Tuning a minibinder for an Arthrobacter N-acetyltransferase

The starting design is a 66-residue minibinder with three helices, modelled against an N-acetyltransferase from Arthrobacter. Every structure and binding effect here is a computational prediction, with no experimental measurement behind it.

Target sequence: MDAGQNGGAGAEAPLRVMNVPERRRYELVEEGAGTIGFTDYRLRPSSNQILLLHTEVNRAYSGRGLGAQLARFALDDAGASGLRIVPLCPYIATYLRTHHEWDHLIDKPATSARPEADPS

Starting binder: MSFVARFVEAIVDEYDKLRKKGVKSKKALKKGLLKVEKYWLKRGNKRNQRLVRKHLKHNLKFYGLD

The binder's first helix lies across the target's strands, with Val4, Ala5, Val8 and Val12 covering a patch formed by the target's Leu51, Leu53, His54 and Leu88. Binder Glu9, Asp13 and Asp16 form salt bridges with target Arg42 and Arg44, while the third helix reaches target Leu88 and Pro90. Each variant is compared with the parent sequence, the best design so far, and its mutations are kept only if it ranks higher.

If His58Met is introduced into the binder, predicted binding stays about the same. Methionine rests against target Pro90 just as histidine does, so this third-helix position seems to accept either.

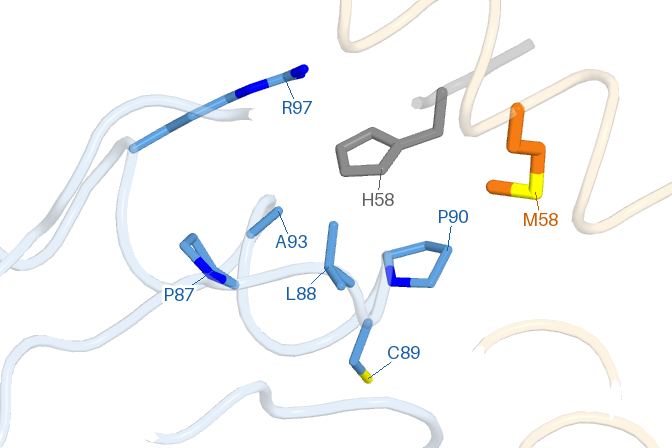
His58Met near target Pro90 and Ala93, with the old side chain gray, the new one orange and target residues blue. These views use one predicted model apiece and draw its polar contacts as dashes; the discussion ignores those that don't recur across predictions.

In silico, Val4Leu + Tyr15Val should lower affinity. In the first helix, leucine keeps the contact with target His54. Valine still touches target Ala110 but lacks the hydroxyl to hydrogen-bond with its backbone. Binder Arg19 picks up that role, apparently without making up for the paired changes.

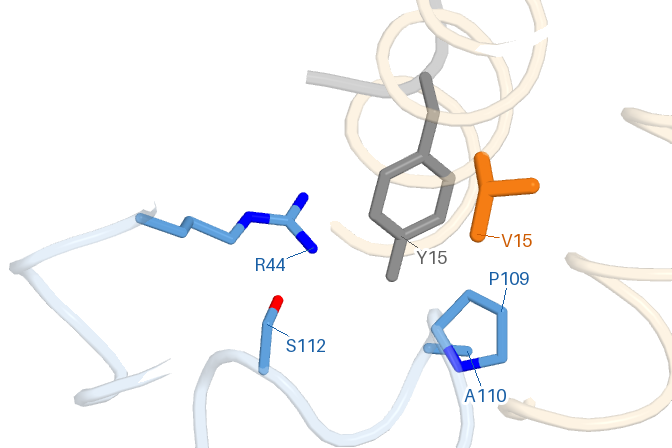
Tyr15Val near target Pro109 and Ala110.

The computed binding call for Ala5His + His58Leu is a loss. The model no longer places the binder with confidence. Ala5 sits against target Asp40 and Leu53, where histidine may fit poorly, though the leucine replacing His58 beside target Pro90 could also contribute.

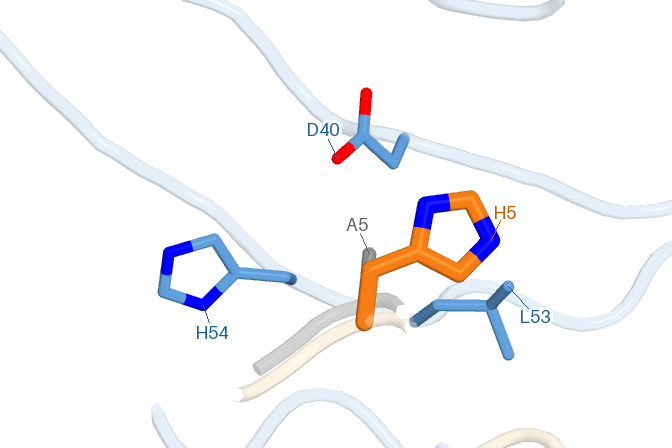
Ala5His near target Asp40, Leu53 and His54.

Variant Ser2Asn + Val4His is predicted to be affinity-lowering. Its pose is also uncertain. In the parent, Ser2 touches target Phe38 and hydrogen-bonds to Asp40, and Val4 meets target His54. Larger polar side chains may disturb that close fit.

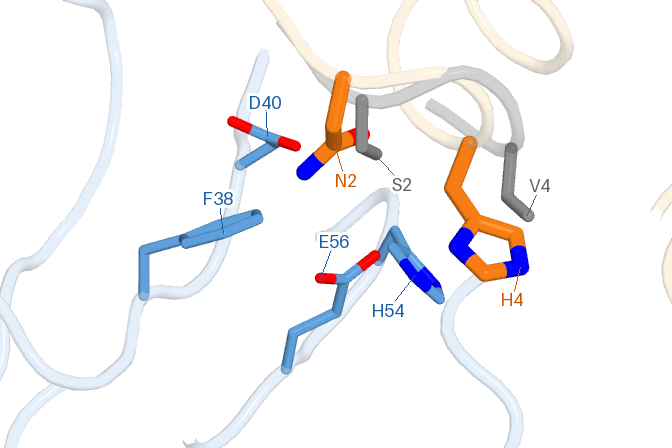
Ser2Asn + Val4His laid onto the earlier pose, near target Phe38, Asp40 and His54.

With Ser2Met + Asp13Thr, binding is expected to weaken. Neither new residue holds a steady contact. Methionine cannot replace serine's hydrogen bond to target Asp40, and neutral threonine cannot form a salt bridge with target Arg42. Binder Ala5 also slips off target Leu53.

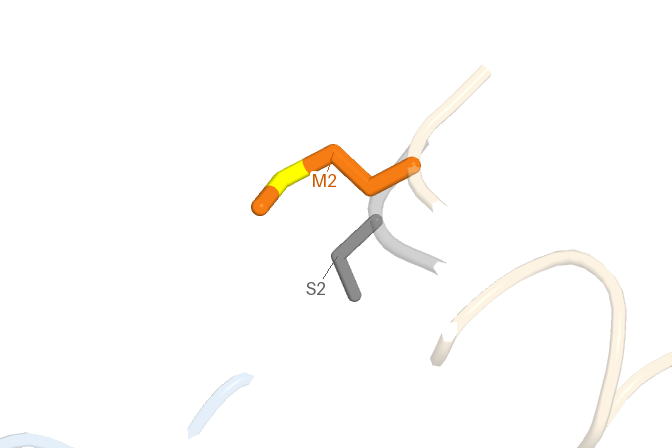
Ser2Met, with the old binder laid onto the new pose and no target residue near enough to draw.

In silico, Val4Ile should leave affinity essentially unchanged. Isoleucine is branched and nonpolar like valine and leans on the same target His54, with no evident benefit from its extra carbon.

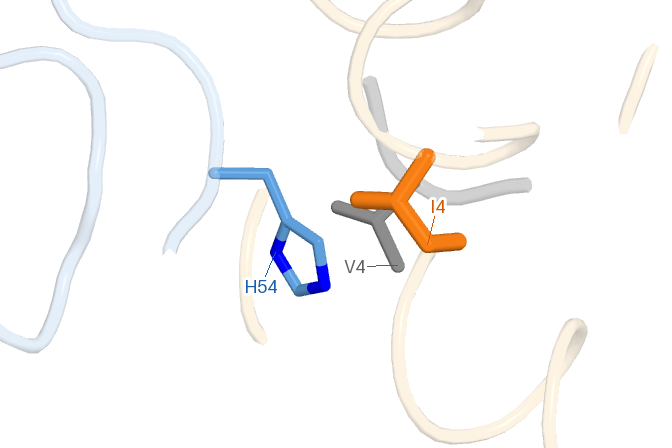
Val4Ile beside target His54.

The computed call for Val8Lys + His55Tyr is a large loss. No reliable pose emerges. Lysine puts a charge where valine nestles against target Leu53 and Leu88, which is probably costly. Tyrosine, meanwhile, may not reproduce the third-helix histidine's hydrogen bond to the backbone of target Leu53.

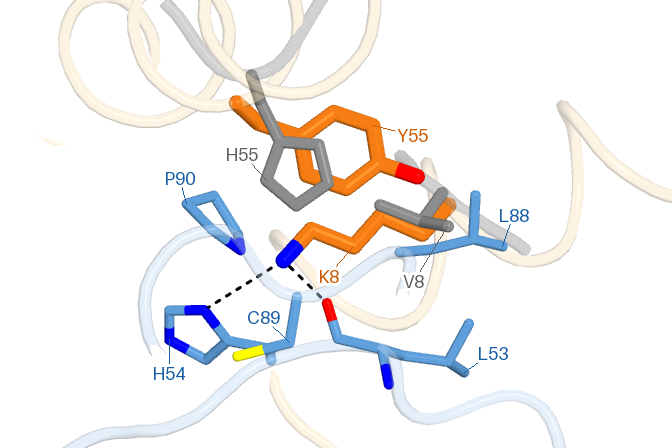
Val8Lys + His55Tyr near target Leu53, Leu88 and Pro90.

Variant Met1Gln + His58Tyr is predicted to be affinity-enhancing. At the binder's N-terminus, methionine simply touches target Leu53, whereas glutamine hydrogen-bonds to the backbone of target Arg24 and Tyr41. Tyr58 keeps the contact with target Pro90, extends to Ala93 and hydrogen-bonds to Thr94. Either mutation could account for the gain, and both enter the parent sequence.

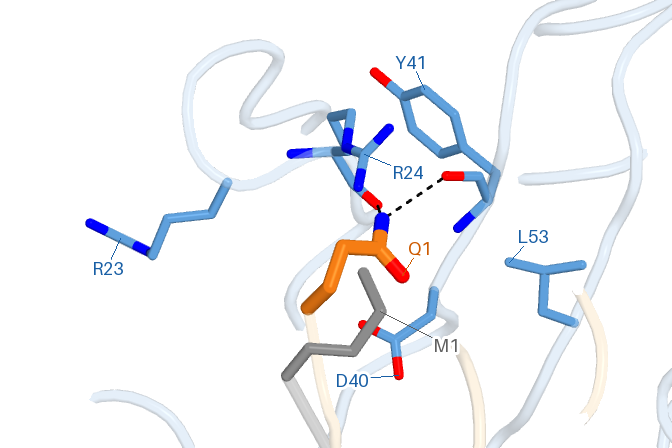
Met1Gln near target Arg24, Asp40, Tyr41 and Leu53.

If Ser2Val + Val4Glu is introduced, predicted binding weakens sharply. The binder's placement becomes uncertain. Valine has no hydroxyl to offer target Asp40, and glutamate brings a negative charge to the His54 contact, near the target's acidic Asp40 and Glu56. Both are plausible liabilities.

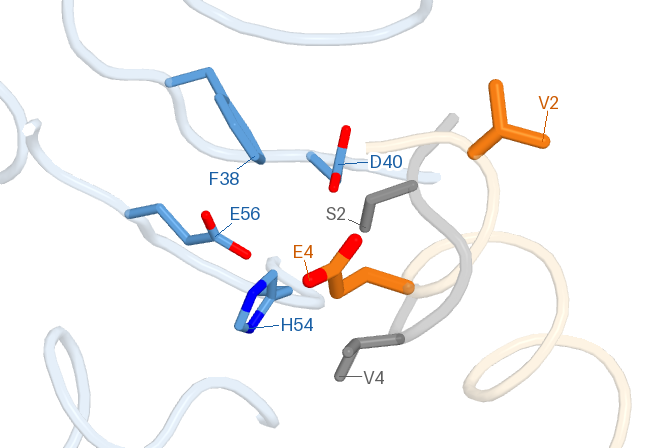
Ser2Val + Val4Glu laid onto the earlier pose, near target Asp40, His54 and Glu56.

In silico, Trp40Tyr + Asn59Leu should raise affinity. Position 40, in the second helix, has no steady target contact with either ring. In the third helix, Asn59 only grazes target Leu88, while leucine settles against it in a natural nonpolar pairing. Other contacts shift too: binder His55 hydrogen-bonds to the backbone of target Leu53 and Leu88, and Glu9 loses its salt bridge to target Arg42. Both mutations are carried forward, their separate effects unknown.

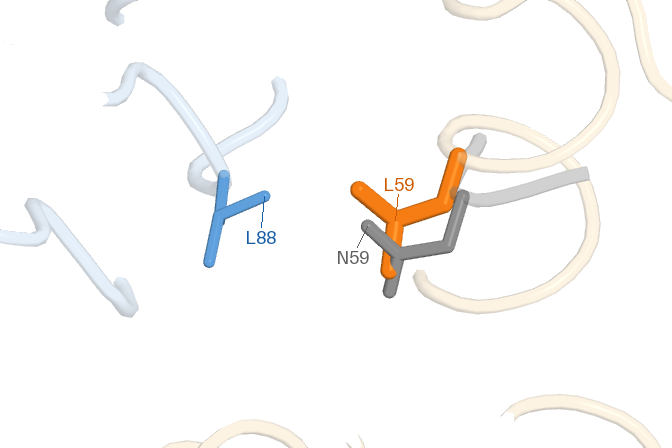
Asn59Leu beside target Leu88.

The computed call for Ser25Asp + Lys61Glu is no real change. In the loop after the first helix, aspartate still touches target Ala110 but loses serine's hydrogen bond to its backbone. Position 61 makes no steady contact with either charge. Binder Phe62 gains a contact with target Pro87, perhaps offsetting the lost bond.

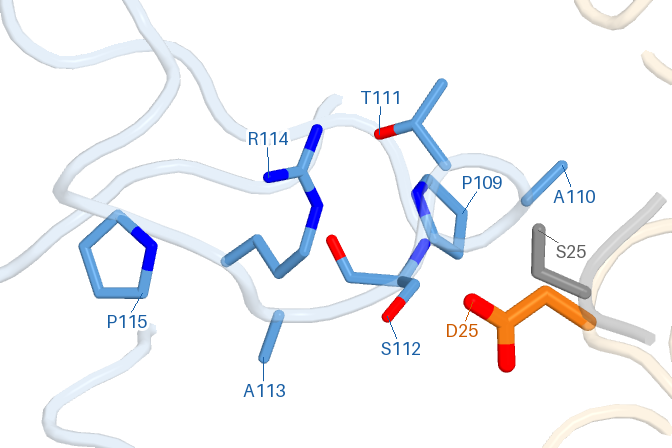
Ser25Asp near target Ala110 and its neighbors.

Variant Leu56Phe is predicted to be affinity-lowering. Neither side chain engages the target steadily, yet binder Arg47 loses its salt bridge to target Glu56, and binder Ser25 and His55 lose hydrogen bonds to the target backbone. The larger ring may shift the third helix within the binder's fold.

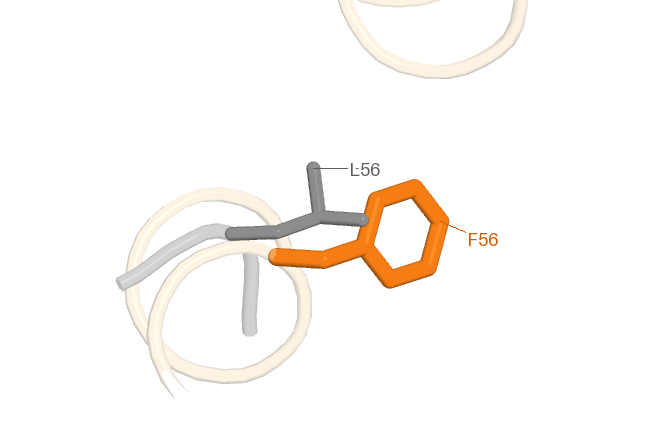
Leu56Phe, with no target residue near enough to draw.

With Ser2Thr + Lys24Glu, binding is expected to weaken. Threonine preserves serine's contacts with target Phe38 and Asp40 and adds His54, and binder Glu9 regains target Arg42. Loop position 24 has no steady contact before or after, but neighboring Ser25 lets go of target Ala110. The charge reversal may unsettle this loop, though it is not tested alone.

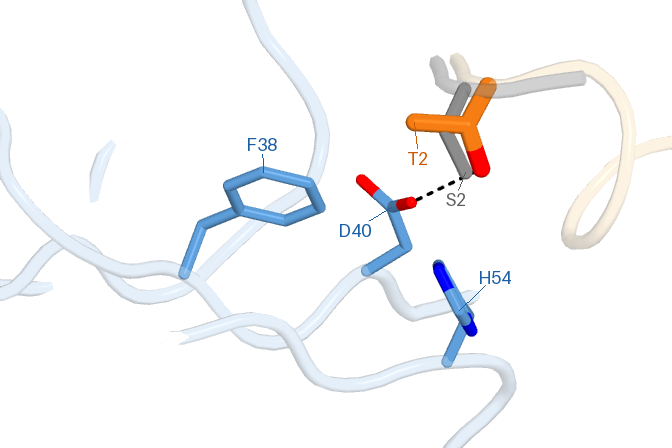
Ser2Thr near target Phe38, Asp40 and His54.

In silico, Ala28Lys should raise affinity substantially. Like the alanine, this second-helix lysine has no steady contact of its own, but its neighbors engage the target's C-terminal tail. Binder Lys24 forms a backbone-to-backbone hydrogen bond with target Glu116, Lys26 lies against the same residue, and Leu29 meets target Pro115, while Ser25 releases target Ala110. Extra positive charge may help attract the acidic tail. The mutation joins the parent sequence.

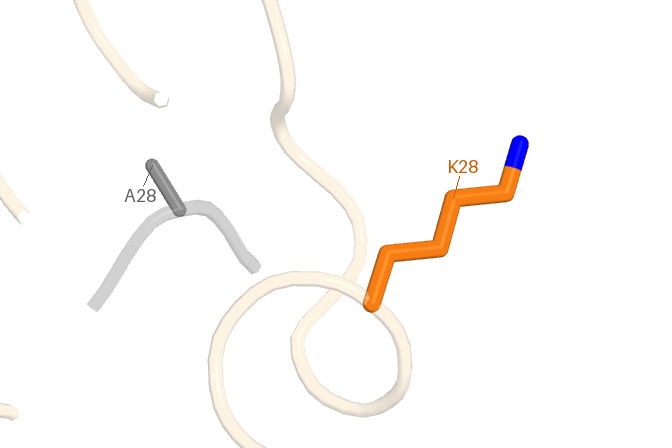
Ala28Lys, with the old binder laid onto the new pose and no target residue near enough to draw.

The computed call for Val4Asn + Val8Leu is a large loss. Asparagine still touches target His54, but leucine meets only Leu53 of the two target leucines that valine spans. Binder Gln1 and Ser2 also lose contacts, suggesting that the altered side chains shift the start of the first helix.

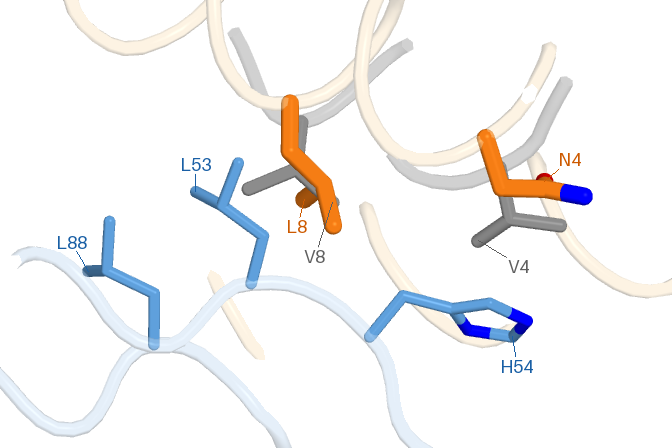
Val4Asn + Val8Leu near target Leu53, His54 and Leu88.

Variant Glu9Tyr is predicted to be affinity-preserving. Glutamate, by now paired with target Arg24, gives way to a ring lying against target Arg42 and Leu51. Binder Asp13 loses its salt bridge as well, and Val12 replaces Val8 against target Leu88. The new packing seems roughly to balance the lost charge pairs.

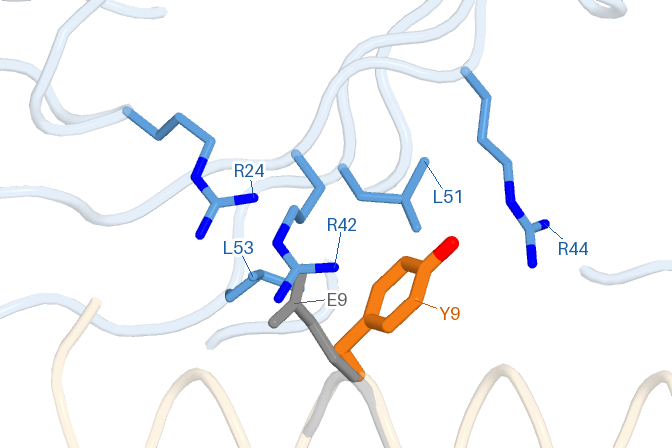
Glu9Tyr near target Arg24, Arg42 and Leu51.

If Leu59His is introduced, predicted binding holds about steady. Histidine trades leucine's packing on target Leu88 for a hydrogen bond to that residue's backbone, so either kind of contact appears to serve.

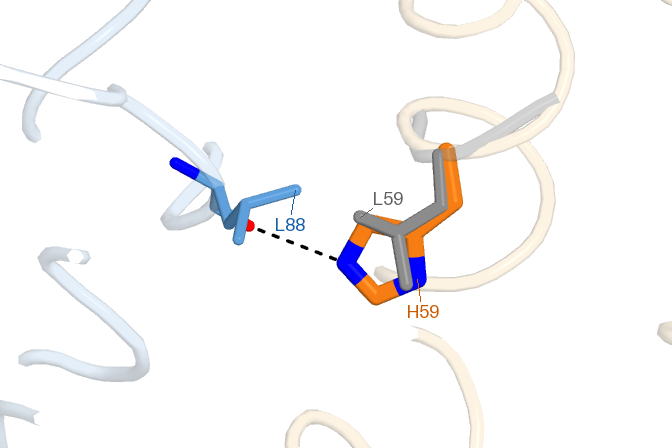
Leu59His beside target Leu88.

In silico, Ala5Phe + Asp13Trp should lower affinity substantially. Phenylalanine retains alanine's contacts with target Asp40 and Leu53, but binder Gln1 loses its hold on target Arg24 and Asp40, possibly through crowding. Tryptophan gives up the salt bridge to target Arg42 and finds no steady replacement.

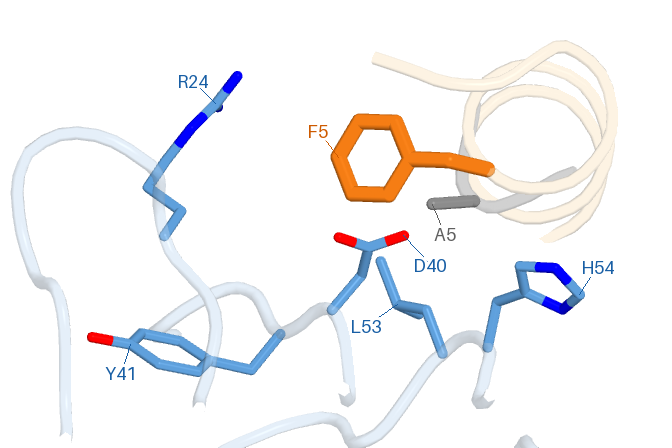
Ala5Phe near target Arg24, Asp40 and Leu53.

The best design overall carries Met1Gln + Ala28Lys + Trp40Tyr + Asn59Leu + His58Tyr. Its predicted binding is far better than the starting design's, and its interface is modelled with confidence.

Final binder: QSFVARFVEAIVDEYDKLRKKGVKSKKKLKKGLLKVEKYYLKRGNKRNQRLVRKHLKYLLKFYGLD

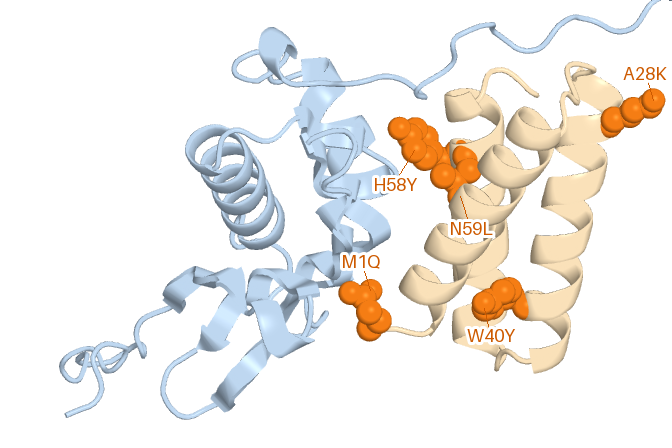
The final complex, with the target pale blue, the binder pale orange and the side chains that differ from the start as orange spheres.

For this target, the predictions favor a first helix with compact nonpolar side chains at positions 4, 5, 8 and 12, covering the target patch around Leu53. Ahead of it, binder Gln1 and a small hydroxyl-bearing residue at 2 supply hydrogen bonds. Acidic residues at 13 and 16 pair with target Arg42 and Arg44, while position 9 accepts glutamate or tyrosine. In the third helix, the favored set is His55, Tyr58, leucine or histidine at 59, and Phe62, gathered around target Leu88 and Pro90. A lysine-rich binder stretch from 24 to 28 suits the target's acidic tail, and Lys28 gives the clearest predicted gain from a single mutation.

The predictions argue against polar or charged residues at binder positions 4 and 8, rings at 5, and removing the hydroxyl at 2, the acid at 13 or the positive charge at 24, though all of these come from paired mutations. They also disfavor phenylalanine at 56, a reminder that a side chain with no steady target contact can still shape the interface.